Q: Which surface of bacterial 50S ribosomal protein L14 does this nanobody cover? Here are the sequences, each numbered consecutively from its first residue rather than by an antibody scheme.

Target: MRKGLLKCKVGKGMFKGEKIVAFDVVGGKVNSTIVNEKDVEGTFLKVKICKTRRNGNEILVRIPGEPFSSRKIWIPKSRVWVPA

Starting nanobody: QVQLVESGGGSVQAGGSLRLSCAASGSTSSILFMGWFRQAPGKEREGVAALSADSGETYYANSVKGRFTVSLDNAKNTVYLQMNSLKPEDTALYYCAALVADYLGSDEELQFKYWGQGTQVTVSA

Here is the predicted structure of the unmutated complex.
Amino acid sequence: MRKGLLKCKVGKGMFKGEKIVAFDVVGGKVNSTIVNEKDVEGTFLKVKICKTRRNGNEILVRIPGEPFSSRKIWIPKSRVWVPA
Amino acid sequence: QVQLVESGGGSVQAGGSLRLSCAASGSTSSILFMGWFRQAPGKEREGVAALSADSGETYYANSVKGRFTVSLDNAKNTVYLQMNSLKPEDTALYYCAALVADYLGSDEELQFKYWGQGTQVTVSA
């Protein structure tokens, strides 16, 4: 599964070793979640890229979370960077 | 602006239950997270539980997992903290707080910016 970087806002989490992140999702909405601080780099959340819509500007990503989170969410392509 | 008002605090014997409420008003559509914090005398304020307003996901401190439940009533913009199996070490001033991301989209870090006045919970042995 391919790695990606999701542009986000970052804040201090409620619990030690955690960060709160907020990011744009498809539909003009904002989602937020708590992640381990190791999954955040600057203003980017490390994600796994599941697939890209064939003719759209949308990428399905897996958000890090509890060890094996199955949270998948559609993200505007402009918010996701794919490392070379 | 967001205003938060807590209620439901009180005194209870160990093993008892209490339900705290936090009513939110003002620009509530900008709220991303609602959190419960507590501070005991002589200790630092600590996070207890949180709820994501967009996904409904909940988060708990290890010390309260299995005993406390946070929930949201969207129609009333009210978050609850159900506290069961209370212990003397749960004695603290409990605060509701809101994390918002509505200002400046530029450089401002996410933070719990709005806080209630606190409601006292006292658990006797």
């Amino acid at each position: 599964m391919r790695k990606g970087l999701l542009k986000c806002k970052v804040g201090k989490g409620m619990f030690k070793g955690e960060k709160i992140v907020a990011f744009d999702v498809v539909g003009g909405k904002v989602n937020s979640t708590i992640v381990n601080e190791k999954d955040v780099e600057g203003t980017f959340l490390k994600v796994k890229i599941c697939k890209t819509r064939r003719n759209g500007n949308e990428i399905l990503v897996r958000i890090p979370g509890e060890p094996f989170s199955s949270r998948k969410i559609w993200i505007p392509k402009s918010r996701v960077w794919v490392p070379a | 602006q967001v205003q938060l008002v807590e209620s439901g605090g009180g005194s209870v014997q160990a093993g008892g239950s209490l339900r705290l409420s936090c009513a939110a008003s003002g620009s509530t559509s900008s709220i991303l997270f609602m959190g419960w914090f507590r501070q005991a005398p002589g200790k630092e304020r600590e996070g207890v539980a949180a709820l994501s307003a967009d996904s409904g996901e909940t988060y708990y401190a290890n010390s309260v997992k299995g005993r406390f439940t946070v929930s949201l009533d969207n129609a009333k913009n009210t978050v609850y903290l159900q506290m069961n199996s209370l212990k003397p070490e749960d004695t603290a001033l409990y605060y509701c707080a809101a994390l918002v991301a509505d200002y400046l989209g530029s450089d401002e870090e996410l933070q719990f910016k709005y806080w209630g006045q606190g409601t006292q919970v006292t658990v006797s042995a």

A: It covers the target's strand segments K9–K12, I20–D24 and V30–I34, along with loop residues including M14 and F15. All structures and binding effects here come from computation, not measurement.

Q: What does the mutation F33M do in the binder's CDR1?

A: It gives a predicted gain. Methionine keeps phenylalanine's contacts with target S32, T33 and I34 but lets go of I20. Binder S52 gains a hydrogen bond to the target's S32 backbone, and binder Y103 meets target K9. A flexible side chain may let its neighbors settle better. This design becomes the parent sequence, on which mutations are tried until another improves on it.

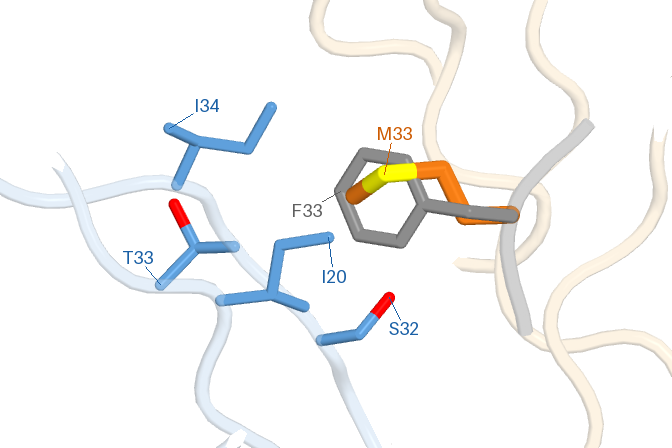
F33M near target I20, S32, T33 and I34, with the old side chain gray, the new one orange and target residues blue. Dashes in these pictures mark polar contacts in a single prediction; the discussion ignores those that don't recur across predictions.

Q: What about D54N+E57D+D102K+L104I, across CDR2 and CDR3?

A: Together they are predicted to stabilize the complex. Binder position 54 trades hydrogen bonds with target N31 and the S32 backbone for one with the V30 backbone. The shorter D57 retains the salt bridge to target R71. K102 only grazes target K9, as the aspartate did, and I104 begins to brush target D24. No single mutation can take the credit, and all four enter the parent sequence.

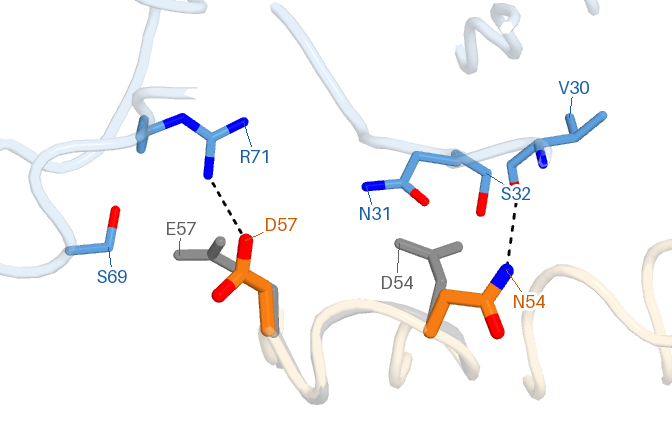
D54N and E57D with target V30, N31, S32, S69 and R71.

Q: And L99S, in CDR3?

A: The predicted loss is large. Leucine rests against target I20, whereas the serine variant has no reliable placement on the target. A small polar group probably cannot replace that hydrophobic support. L99 stays.

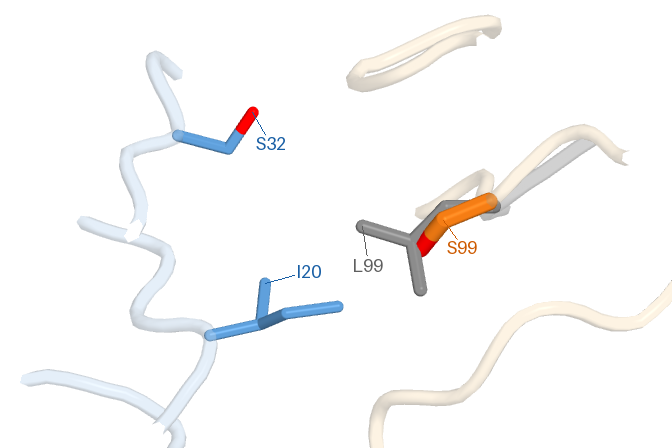
L99S with target I20 and S32.

Q: How does F112W fare in the same loop?

A: It is predicted to destabilize the complex. Both rings lie against target M14 and I20, but binder E108 loses its backbone hydrogen bond to target K9. The bulkier tryptophan may nudge CDR3 out of position, so F112 is kept.

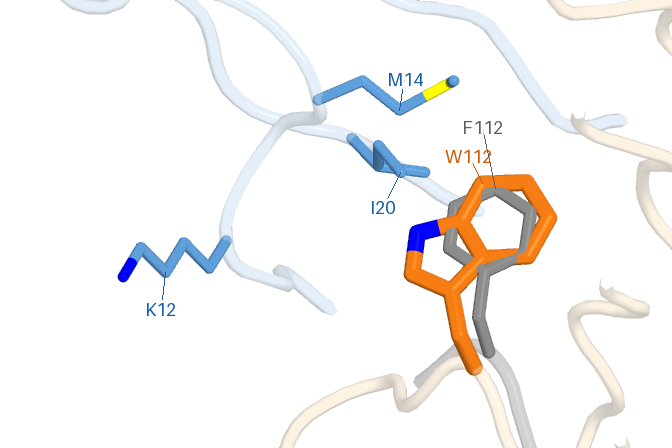
F112W beside target K12, M14 and I20.

Q: What happens with E108D, also in CDR3?

A: The prediction is essentially unchanged. Either residue makes a backbone hydrogen bond to target K9, which plausibly explains why a shorter side chain matters little. The parent sequence keeps E108.

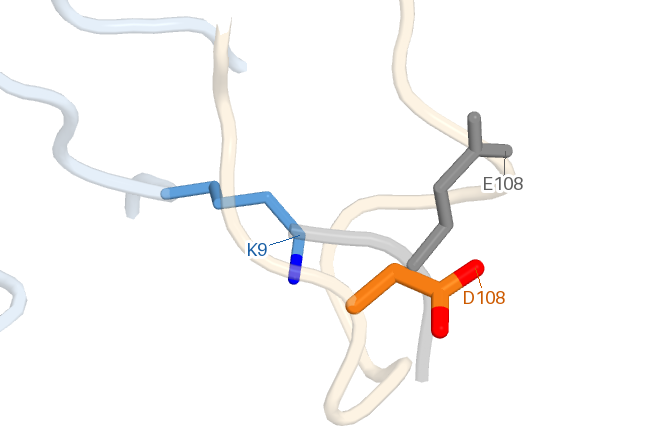
E108D beside target K9.

Q: What does D57F do in CDR2?

A: It brings a predicted loss. The salt bridge to target R71 disappears, and the ring only skims S70 and R71. An uncharged aromatic seems a poor substitute for a carboxylate facing arginine. D57 remains.

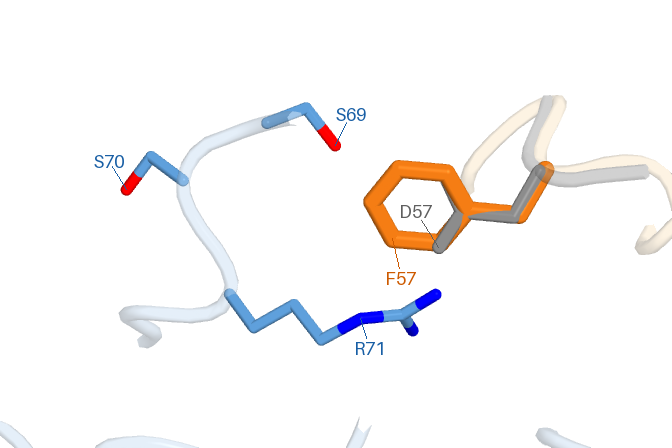
D57F near target S69, S70 and R71.

Q: And G35V+D57N+Y59I+D107Y, spanning all three CDRs?

A: This set is predicted to destabilize the complex greatly and is dropped. In the parent sequence, Y59 lies against target F15, T33 and I34 and hydrogen-bonds to T33, while D57 pairs with R71. G35 and D107 lightly touch target M14 and K9, respectively. Removing the tyrosine and the acid at 57 could be costly, but the variant yields no dependable pose, and the effects cannot be separated.

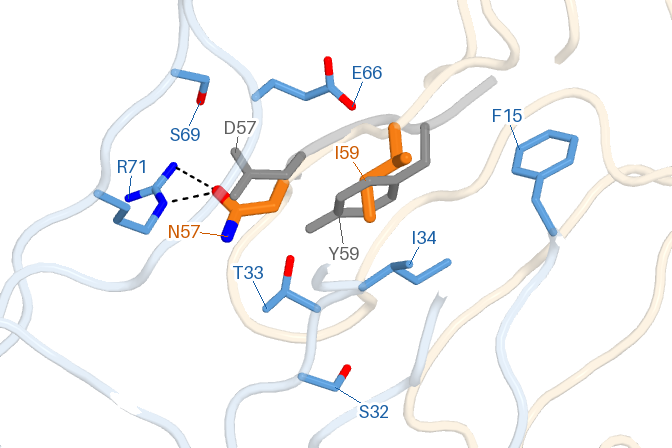
Y59I and D57N with target F15, S32, T33, I34, E66, S69 and R71.

Q: What about G35S alone, in CDR1?

A: There is no clear predicted change. Serine reaches target M14 more fully than glycine does, so a small side chain apparently fits without adding much. G35 is retained.

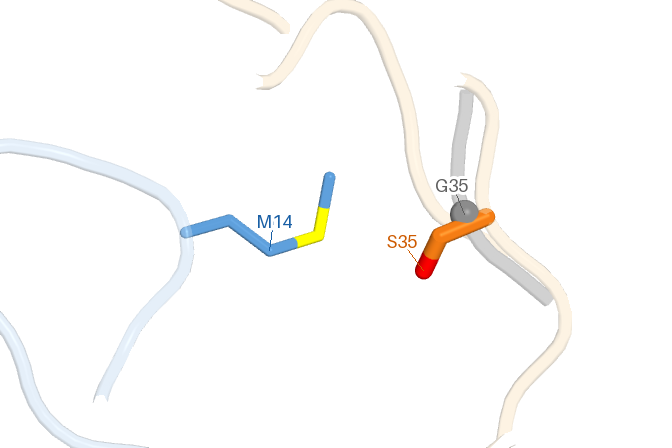
G35S next to target M14.

Q: How does L99I+Y103L+S106Y+E108L turn out in CDR3?

A: The result is a predicted loss. I99 still meets target I20, but the backbone hydrogen bonds from binder 106 and 108 to target K9 vanish. L103 and Y106 make no lasting contact, and L108 merely brushes target V10. Since backbone bonds depend on loop shape, the combination may rearrange CDR3. None of it is carried forward.

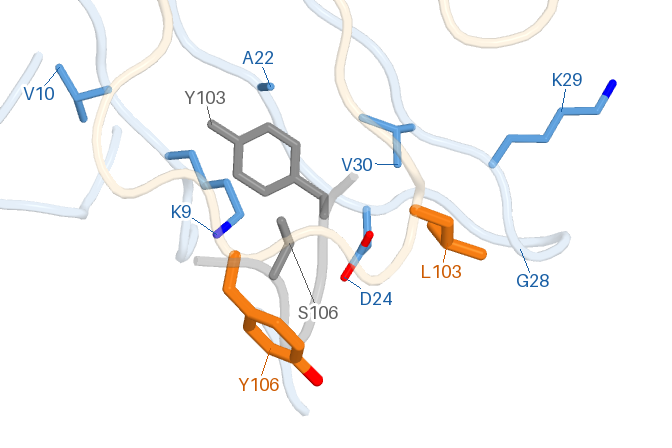
Y103L and S106Y near target K9, V10, A22, D24 and V30.

Q: What follows from L32Y+A50P+D57N+Y103L?

A: A large predicted loss follows. Y32 keeps leucine's contact with target V30 and backbone bond to S32, and position 103 still grazes K9. P50 extends beyond target M14 to F15, I34 and F68, while N57 loses the R71 salt bridge.

Binder M33 and S52 now meet target F68 and give up, respectively, a contact and a hydrogen bond with S32. Binder N54 switches its bond from the target's V30 backbone to that of S32. This suggests a shifted CDR2, without singling out a cause. The parent sequence stands.

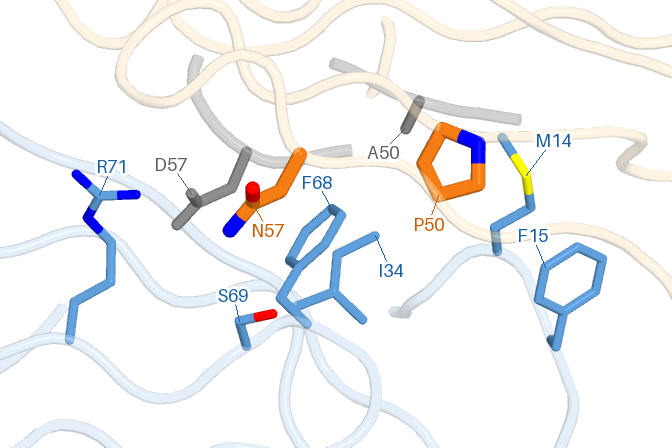
A50P and D57N with target M14, F15, I34, F68, S69 and R71.

Q: And M33S+L99V+I104Y+L110W, in CDR1 and CDR3?

A: The complex is predicted to be much less stable, and the set is discarded. In the parent sequence, L110 nestles among target K9, V10, I20, V21 and A22, M33 covers S32 through I34, L99 meets I20, and I104 skims D24. Tryptophan might crowd the first site while serine and valine leave gaps, but without a trustworthy pose that remains conjecture.

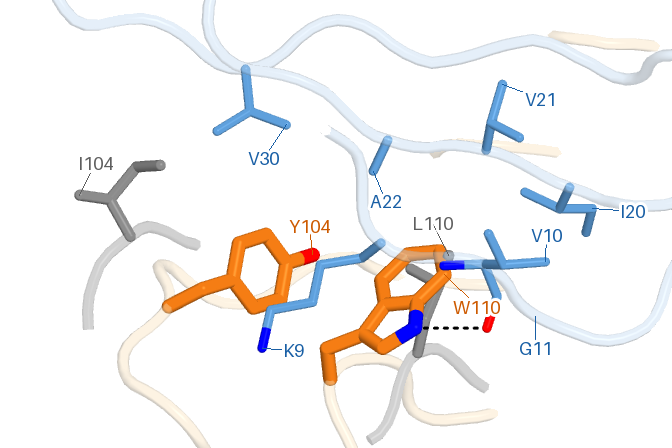
L110W and I104Y with target K9, V10, G11, I20, V21, A22 and V30.

Q: What does A50V do by itself in CDR2?

A: It causes a large predicted loss. Valine touches target M14 as alanine does, but binder F112 loses its own M14 contact. Binder L32 gains contact with target S32, evidently without compensating. There may be too little room beside M14 for a branched side chain. A50 stays.

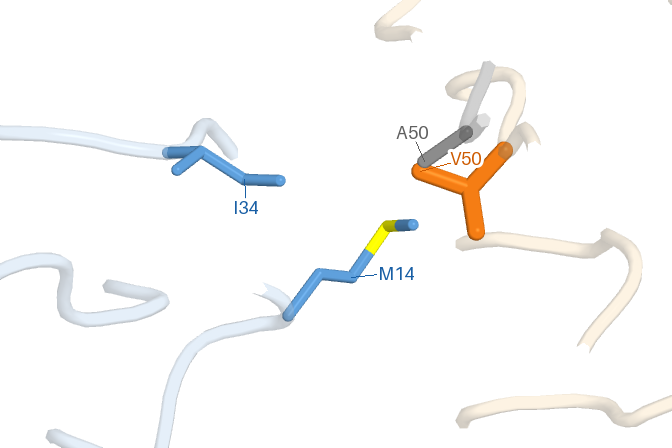
A50V near target M14 and I34.

Q: How about I104M, in CDR3?

A: Predicted binding is about the same. Isoleucine only skims target D24, while methionine spreads over C8, K9, A22, F23, D24 and V30. The contacts do not explain why this wider reach brings no benefit. I104 is kept.

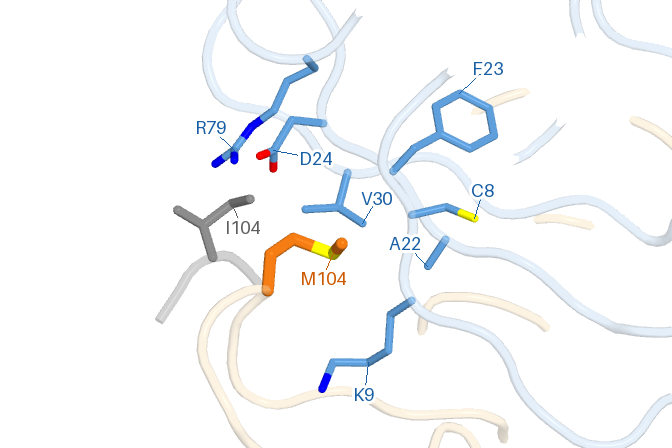
I104M with target C8, K9, A22, F23, D24, V30 and R79.

Q: What does the mutation A50D do?

A: It is predicted to destabilize the complex severely. Aspartate touches target I34 as well as M14, and binder I104 picks up target A22. Burying a charge between hydrophobic residues is probably costly. Together with the valine trial, this suggests a tight, nonpolar site, and alanine remains.

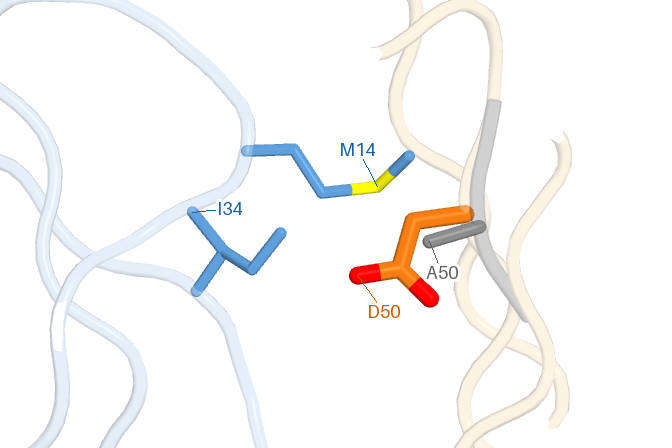
A50D near target M14 and I34.

Q: And S55R, in CDR2?

A: The predicted effect is roughly neutral. Serine just grazes target S32, whereas arginine reaches N31 and I73 and hydrogen-bonds to the S70 backbone. Binder L32 also gains contact with target S32. The cost of ordering a long side chain may offset these additions. S55 stays.

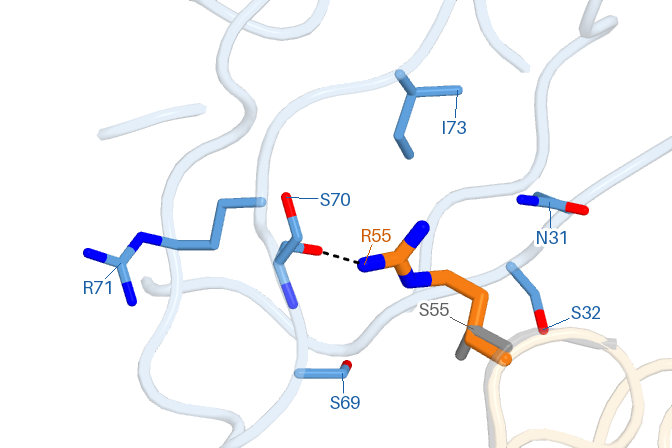
S55R with target N31, S32, S69, S70, R71 and I73.

Q: What happens with I104R?

A: Neither a gain nor a loss is predicted. The faint contact with target D24 disappears, and arginine finds no steady partner despite that acid's opposite charge. As with methionine, the position appears tolerant. The parent sequence keeps isoleucine.

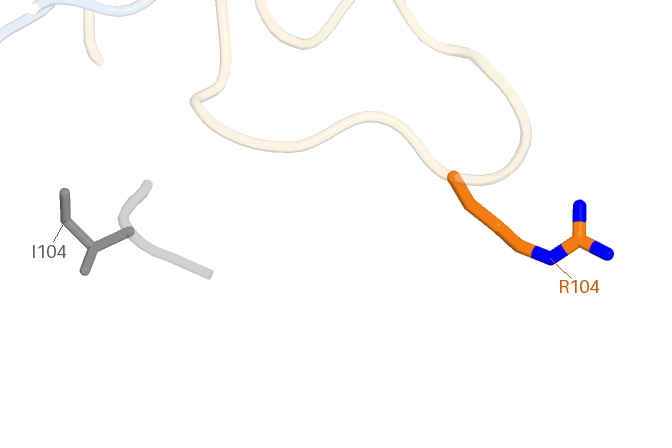
I104R, with the old binder laid onto the new pose and no target residue close enough to draw.

Q: What does A101L do in CDR3?

A: It yields a predicted gain and joins the parent sequence. Alanine has no persistent target contact, but leucine leans on target K9, probably using the lysine's hydrocarbon stem. Binder I104 also settles against target A22 and F23, and binder L32 against target S32, suggesting a closer fit beyond the mutation itself.

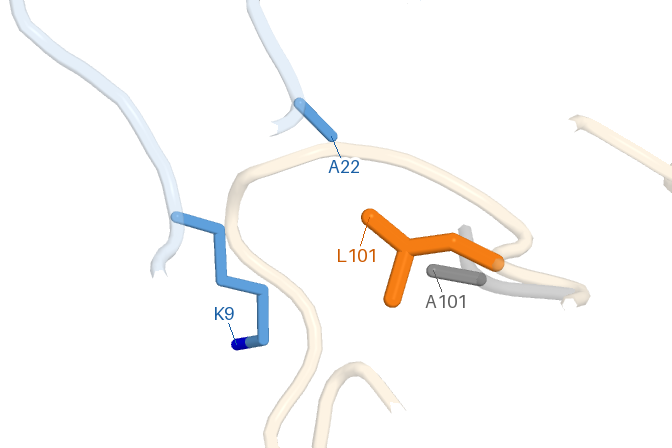
A101L near target K9 and A22.

Q: Which design comes out best overall?

A: The one carrying F33M+D54N+E57D+A101L+D102K+L104I. It shows a large predicted gain over the start, and its interface is modelled with confidence.

Final nanobody: QVQLVESGGGSVQAGGSLRLSCAASGSTSSILMMGWFRQAPGKEREGVAALSANSGDTYYANSVKGRFTVSLDNAKNTVYLQMNSLKPEDTALYYCAALVLKYIGSDEELQFKYWGQGTQVTVSA

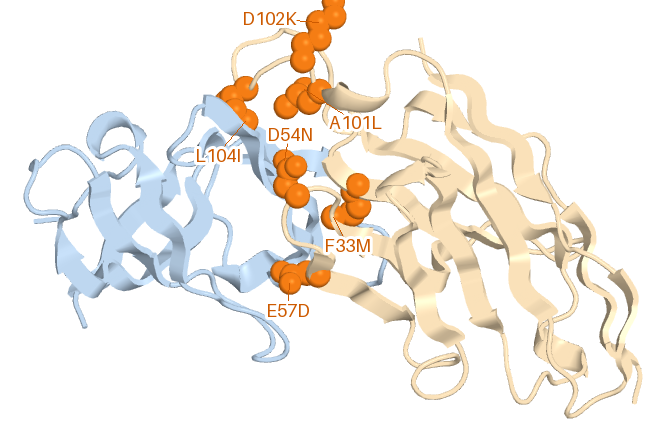
The final complex, with the target pale blue, the binder pale orange and side chains that differ from the start as orange spheres.

Q: What does this target want from a binder?

A: The predictions favor well-fitted hydrophobic side chains around target M14 and I20: leucine at binder 99, phenylalanine at 112 and a small alanine at 50. Methionine at 33 suits the target's S32–I34 strand, and leucine at 101 suits K9. Binder L110 and Y59 make broad contacts, and framework F37 and A61 meet target M14 and F15, though none is tested alone.

Polar support comes from binder L32, S52 and N54 bonding to the target's V30–S32 stretch, and from backbone bonds between binder 106 and 108 and target K9. Aspartate is favored over phenylalanine at 57, although its R71 salt bridge is not among the final model's main contacts.

The predictions argue against extra bulk or an acid at 50, serine at 99 and tryptophan at 112. At 35, 55 and 104, extra contacts alone bring no predicted gain.